The target is an anti-sigma factor antagonist.

Target sequence: MKTEFEITDNILIAKLSGEIDHHEAADIRSDIDGTYAAFKKKHIIMDFSGVSFVDSSGIGVIMGRYKKTAENGGITAICGCSEYLRSILYMAGIFTIVKEAKNKEDAVKLVKRLEAAESGEIFQEEKEAE

Starting binder: MSEEEARRELEEMLERARGSVSPELYREFREEAEKSSPETVSWVVSAFADMEEEGVDDEVILIVLLKMMLNNR

Computed backbone of the complex, before any changes:
Amino acid sequence: MKTEFEITDNILIAKLSGEIDHHEAADIRSDIDGTYAAFKKKHIIMDFSGVSFVDSSGIGVIMGRYKKTAENGGITAICGCSEYLRSILYMAGIFTIVKEAKNKEDAVKLVKRLEAAESGEIFQEEKEAE
Amino acid sequence: MSEEEARRELEEMLERARGSVSPELYREFREEAEKSSPETVSWVVSAFADMEEEGVDDEVILIVLLKMMLNNR
């Protein structure tokens, strides 16, 4: 499997293809994490427009990237899911934690919007004793 | 895996997670798992293990999988 990468601002966009299963998970993880670290990005968008299926190891790949960005203060989003795949991920509970957009362009807008809201709303919502 | 094996594995995973999650989330998760089909429990075990291997916090794991079980009622 070949993961394709695009960079915009502080966002790494990773386009995945095919079935994401136990055989592919390690390579996908390595490729995304290596590129994320090498380019020092904050956010990850996983473009699923070429993905036909995920199993529990695919859930792990998704959630592992969520953990990586969360540790760095960043956001993970998924985009481009077919109706079938989106239903699988929704039913699996993924979108409780990971953000969803229809396509790559909308995902970039979503991440930028959430980043801006976080910097303003987080300070407004916290009542610090400090 | 058999239903018995899946539920035994889940019990072991939940015991490891017990101290890492809120008591309310733990109880809700166990309640839903008891109601869930063997197929759902098997998926939960597999996904739990895969997320733990990735280093995802147990509380996040339980939140995601609780939603999955609720969606699959």

All structures and binding outcomes here are computed predictions, with no experiment behind them.

## Candidate 1: S46D

Problem: With S46D, is the binder predicted to become less sticky?

Solution: No, it is predicted to be stickier, and S46D enters the running best. Serine and aspartate at this helix 3 position both just graze target S56, so the contacts leave the gain unexplained.

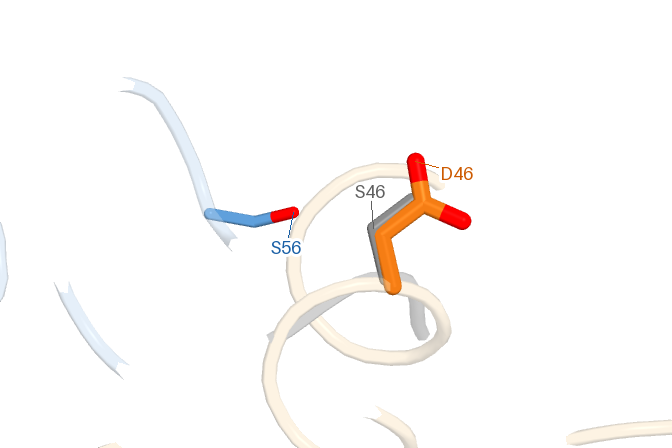
S46D beside target S56, with the old side chain gray, the new one orange and target residues blue. Throughout, dashed lines are the polar contacts of just the one model drawn; some don't hold up in repeat predictions, and the text doesn't count them.

## Candidate 2: N71L

Problem: If N71L is made, does predicted binding suffer?

Solution: Yes, severely, and no reliable pose emerges. In helix 4, binder N71 hydrogen-bonds to the backbone of target Y90 and rests against target M91. Leucine's side chain cannot form that bond, which may explain the loss.

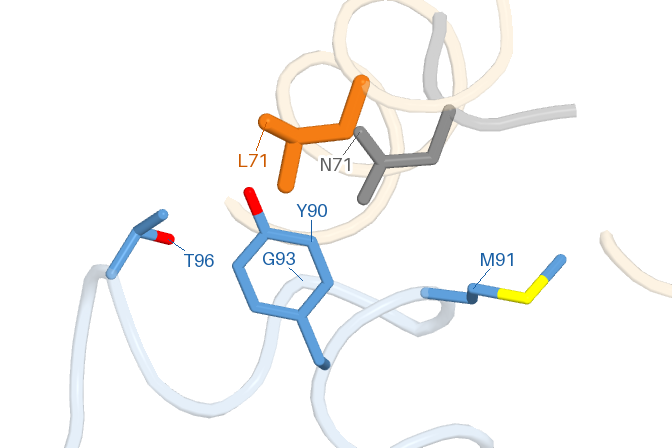
N71L with target Y90, M91, G93 and T96.

## Candidate 3: E54W

Problem: If E54W is the only difference from the running best, does predicted binding stay the same?

Solution: No, it falls sharply, leaving the pose uncertain. Binder E54, in helix 3, forms salt bridges with target R29 and R65 and lies against target G60 and G64. Tryptophan has no charge for the arginines and may be too bulky.

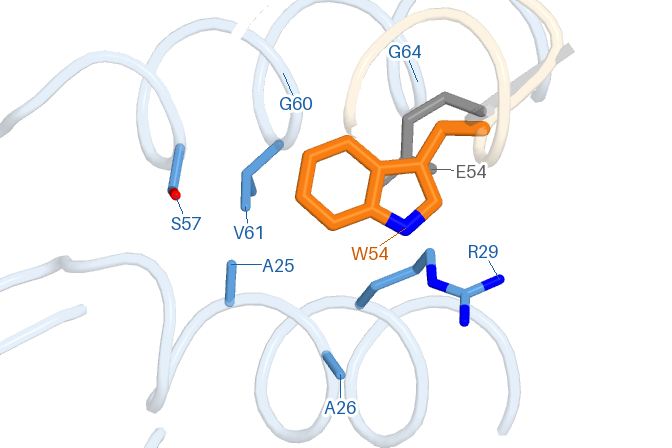
E54W with target residues including R29, G60 and G64.

## Candidate 4: D57E

Problem: How does D57E rank against the running best in predicted binding?

Solution: Below it. This binder loop residue keeps its salt bridge to target K67, and the longer glutamate adds packing there, but binder D50 stops packing against target S56. The extra length may shift the fit unfavorably.

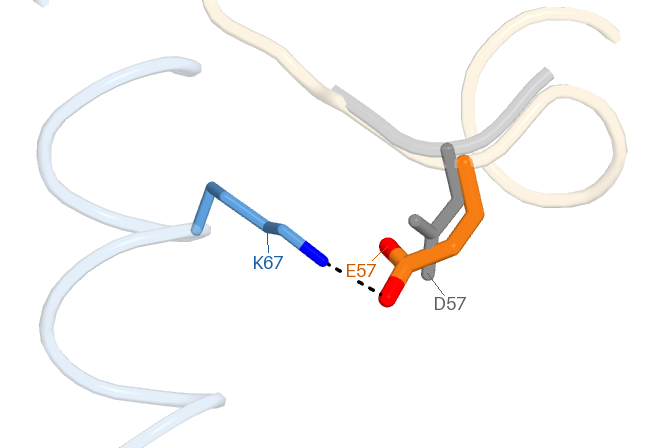
D57E beside target K67.

## Candidate 5: E54F

Problem: Does E54F help or hurt predicted binding?

Solution: It hurts greatly, and the binder has no dependable placement. Phenylalanine is smaller than tryptophan but equally unable to form salt bridges with target R29 and R65, the likely shared problem.

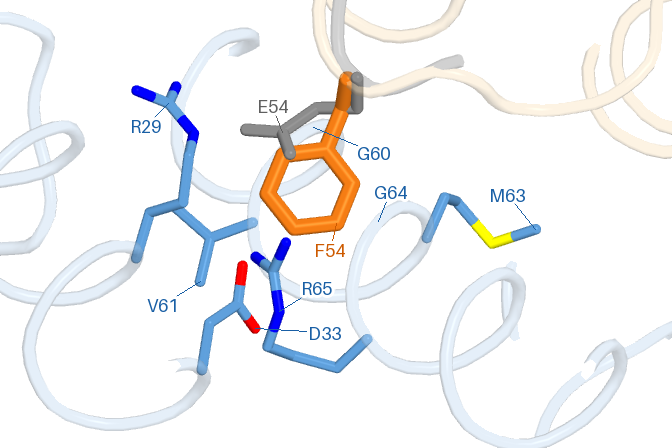
E54F laid onto the earlier pose, with target residues including R29 and R65.

## Candidate 6: E54K

Problem: Is the E54K variant expected to be less sticky?

Solution: Yes, the expected grip is far weaker, with no convincing pose. Lysine is long and polar like glutamate, but its positive charge probably repels target R29 and R65.

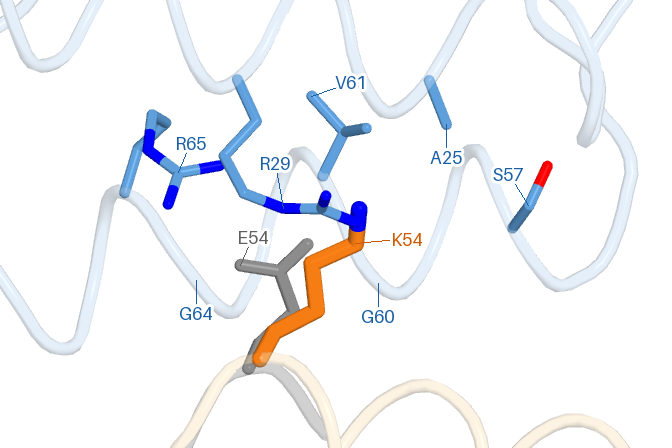
E54K laid onto the earlier pose, with target residues including R29 and R65.

## Candidate 7: K67I

Problem: Would predicted binding suffer with K67I in the binder?

Solution: Yes, heavily, and the complex cannot be placed reliably. Binder K67, in helix 4, lies against G93 in a target loop. Branched, nonpolar isoleucine may fit there less easily than a flexible chain with a polar tip.

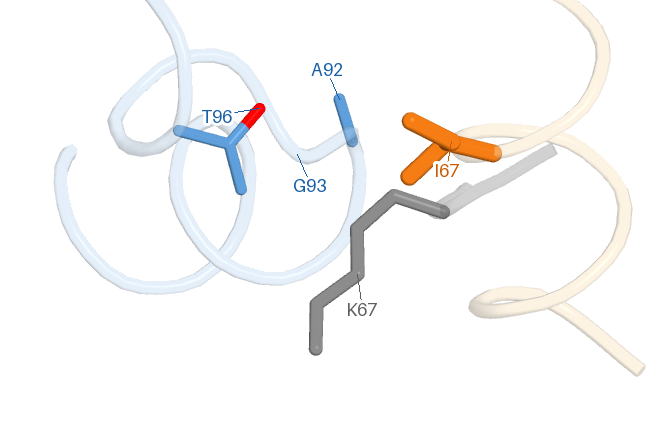
K67I with target A92, G93 and T96.

## Candidate 8: M51W

Problem: With M51W as the sole change, is predicted binding unchanged?

Solution: No, it drops steeply, with no trustworthy pose. Binder M51, in helix 3, nestles against hydrophobic target I59 and M63. Tryptophan is also hydrophobic, but its rigid rings probably cannot fit where pliable methionine does.

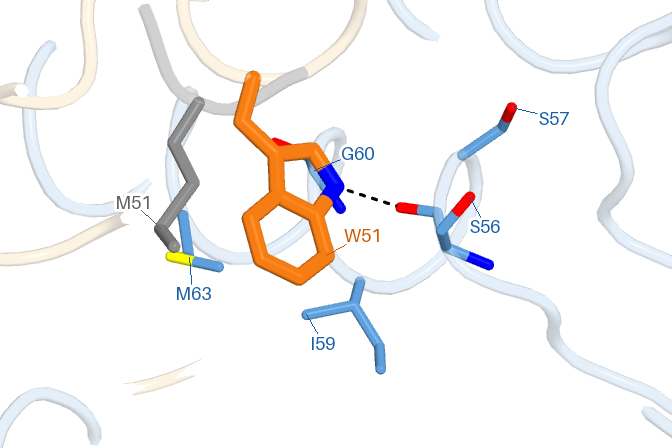
M51W with target residues including I59 and M63.

## Candidate 9: D50E

Problem: Where does D50E rank in predicted binding?

Solution: Far above the running best, so it is carried forward. In helix 3, binder D50 hydrogen-bonds to target S56 and the backbone of target S57. E50 touches both serines without those bonds in this model, while binder I63 gains contact with target T96. The longer acid may let the binder settle better, though the contacts hardly explain so large a gain.

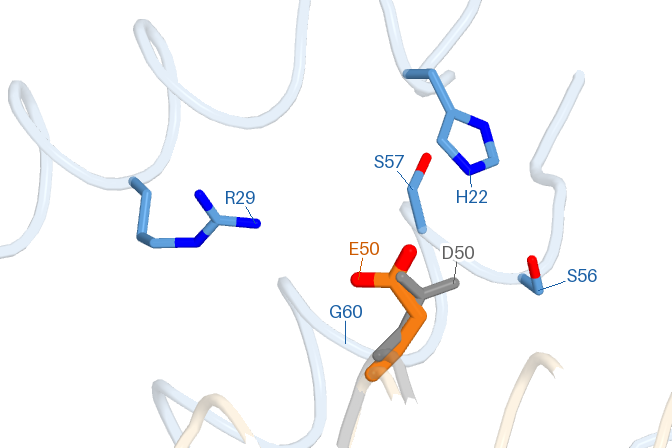
D50E with target residues including R29, S56 and S57.

## Candidate 10: M51V

Problem: Is M51V predicted to help or hurt?

Solution: It hurts predicted binding badly. Valine still touches target M63 but loses target I59, and binder I63 loses target T96. Together with M51W, this suggests the site needs both reach and flexibility.

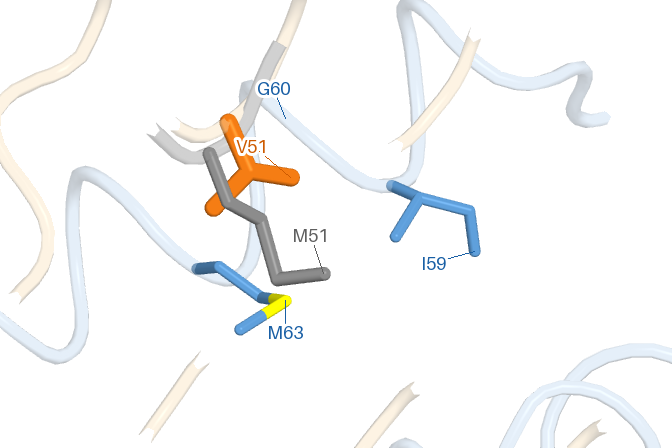
M51V with target I59, G60 and M63.

## Candidate 11: V60I

Problem: Does V60I make the modelled binder less sticky?

Solution: No, it is predicted to be about equally sticky, and valine stays. Binder V60, in helix 4, touches target Y66 and I97, while isoleucine keeps only I97. Either branched hydrophobic residue seems adequate.

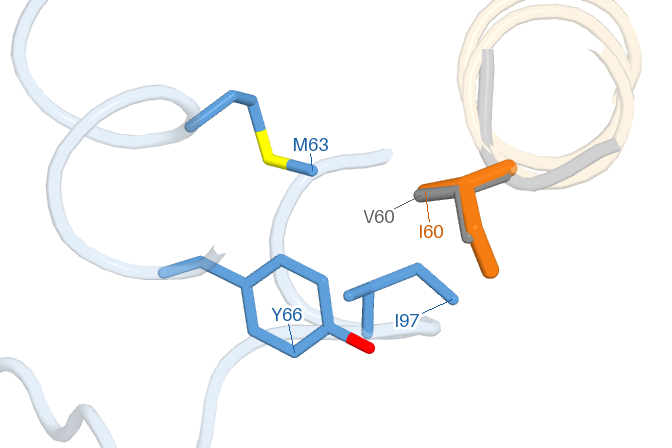
V60I with target M63, Y66 and I97.

## Candidate 12: P38A

Problem: If P38A is made, does computed binding suffer?

Solution: No, it holds roughly steady, and the running best is unchanged. Neither proline nor alanine at this helix 3 position makes lasting contact with the target, which fits the neutral result.

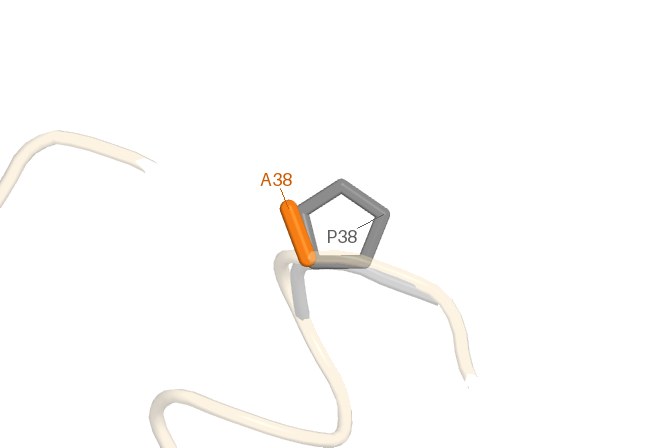
P38A, with no target residue close enough to be drawn.

## Candidate 13: N71W

Problem: If only N71W is added, does predicted binding remain the same?

Solution: No, it decreases greatly. Tryptophan lies against target Y90 and M91, and binder G55 gains a backbone hydrogen bond to target K67, but the bond to the Y90 backbone disappears. As with leucine, hydrophobic bulk seems a poor substitute for asparagine's amide.

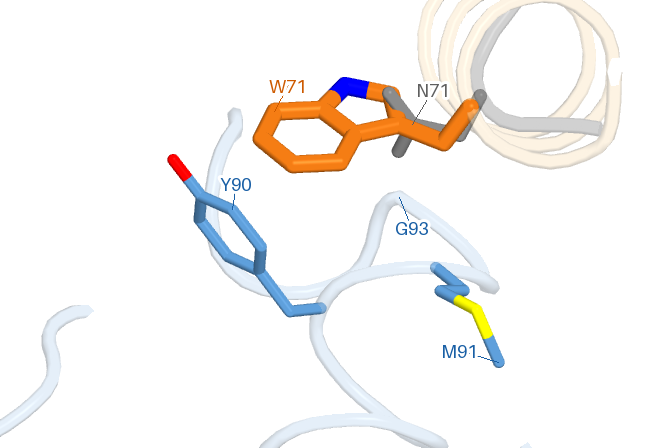
N71W with target Y90, M91 and G93.

## Candidate 14: E54Q, V64I and K67E

Problem: How do E54Q, V64I and K67E together rank in predicted binding?

Solution: Far below the running best, without a credible pose. Glutamine removes the charge facing target R29 and R65. In helix 4, isoleucine adds bulk where valine meets target G93 and I97, and glutamate reverses the charge beside G93. Earlier results make E54Q a suspect, but no mutation is isolated.

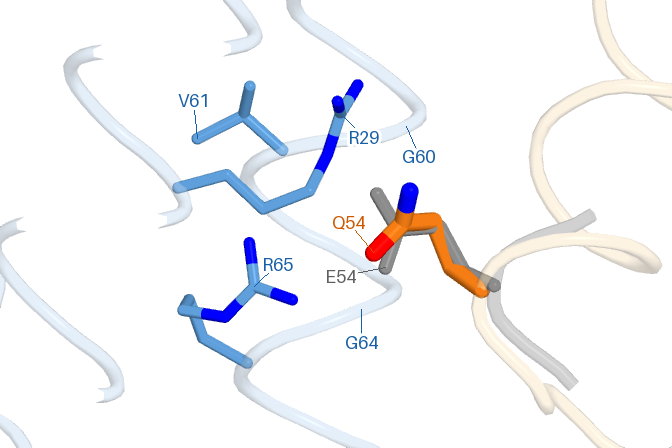
E54Q laid onto the earlier pose, with target residues including R29 and R65.

## Candidate 15: P38A, A47V and K67Q

Problem: Do P38A, A47V and K67Q together help or hurt predicted binding?

Solution: They help, and all three join the running best. In helix 3, binder A47 only brushes target S56, whereas the larger valine packs against S56 and target I59. Binder Q67 keeps target G93 and adds T96, while A38 stays off the interface. Binder V64 gains target I94, but binder M51 and I63 lose target I59 and T96, respectively. P38A alone is neutral, so the other two are likelier contributors, though neither is tested separately.

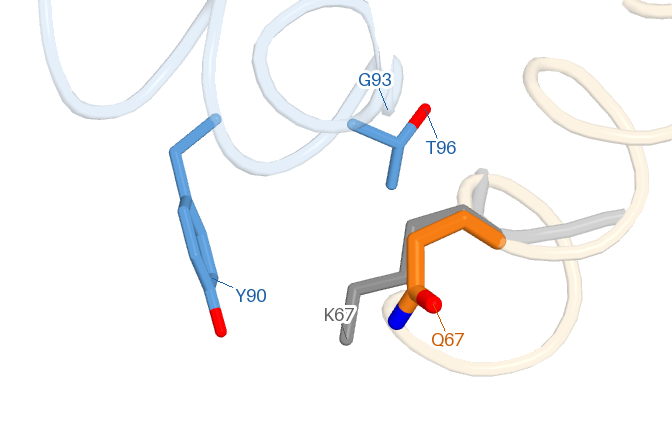
K67Q with target Y90, G93 and T96.

## Candidate 16: W43Y

Problem: With W43Y, is the binder expected to be less sticky?

Solution: No, predicted stickiness is about equal, and tryptophan stays. Binder W43, in helix 3, rests on target D55 and S56. The smaller tyrosine only skims target I59 and A92, while binder E54 gains packing against target R29. Tryptophan's contacts appear dispensable.

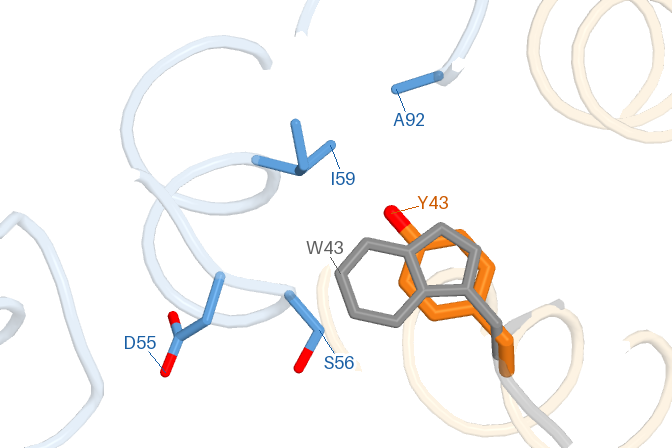
W43Y with target D55, S56, I59 and A92.

## Candidate 17: E54D

Problem: Would E54D make predicted binding suffer?

Solution: Yes, though less than the other mutations at this position. Aspartate keeps both salt bridges and touches target R29 and G64, and binder E50 gains a bridge to R29, but contact with target G60 is lost. Charge probably preserves the pose, while glutamate's length gives the better fit.

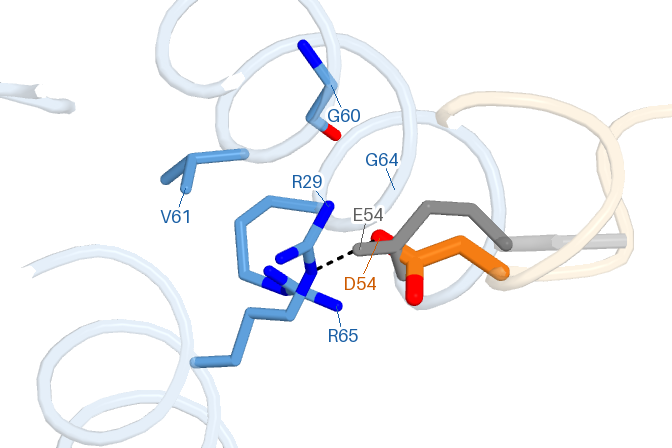
E54D with target R29, G60, V61, G64 and R65.

## Candidate 18: E50L, E54H and N72V

Problem: With E50L, E54H and N72V as the only differences, does predicted binding stay level?

Solution: No, it plunges, and no firm pose is found. Leucine cannot keep binder E50's hydrogen bond to target S57, now present in the running best. Histidine lacks the negative charge for target R29 and R65. Valine removes the helix 4 amide that bonds to the backbone of target M91. Any of these losses could contribute.

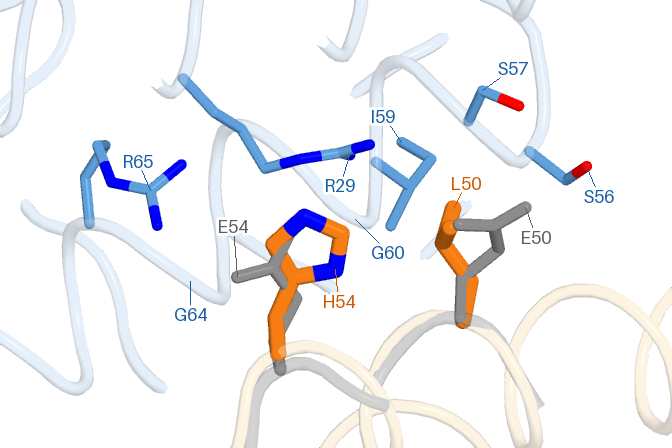
E54H and E50L laid onto the earlier pose, with target residues including R29, S57 and R65.

## What the predictions favor

The best design overall is candidate 15, carrying P38A, S46D, A47V, D50E and K67Q. Its interface is modelled with confidence, and its predicted binding is far better than that of the start.

Final binder: MSEEEARRELEEMLERARGSVSPELYREFREEAEKSSAETVSWVVDVFAEMEEEGVDDEVILIVLLQMMLNNR

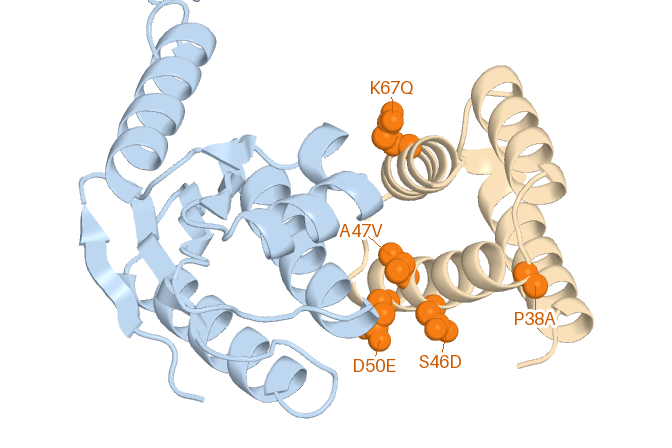
The final complex, with the target pale blue, the binder pale orange and side chains that differ from the start as orange spheres.

On binder helix 3, the predictions favor glutamate at 54 for target R29 and R65, glutamate at 50 beside target S56 and S57, and flexible methionine at 51 against target M63. Aspartate at 46 is favored for unclear reasons. In the binder loop, aspartate at 57 suits target K67 better than glutamate.

On helix 4, they favor asparagine at 71 for the target's Y90 backbone. The final model also uses binder N72 to bond to the M91 backbone, and binder V60, V64 and M68 for hydrophobic contact around target Y66, A92, I94 and I97. Binder V47 and Q67 are supported only as part of a combination, while positions 38, 43 and 60 tolerate the substitutions tried.

The changes to avoid, by these predictions, are removing or reversing the charge at binder position 54, a bulky ring or short branch at 51, isoleucine at 67, and hydrophobic replacements for the amide at 71.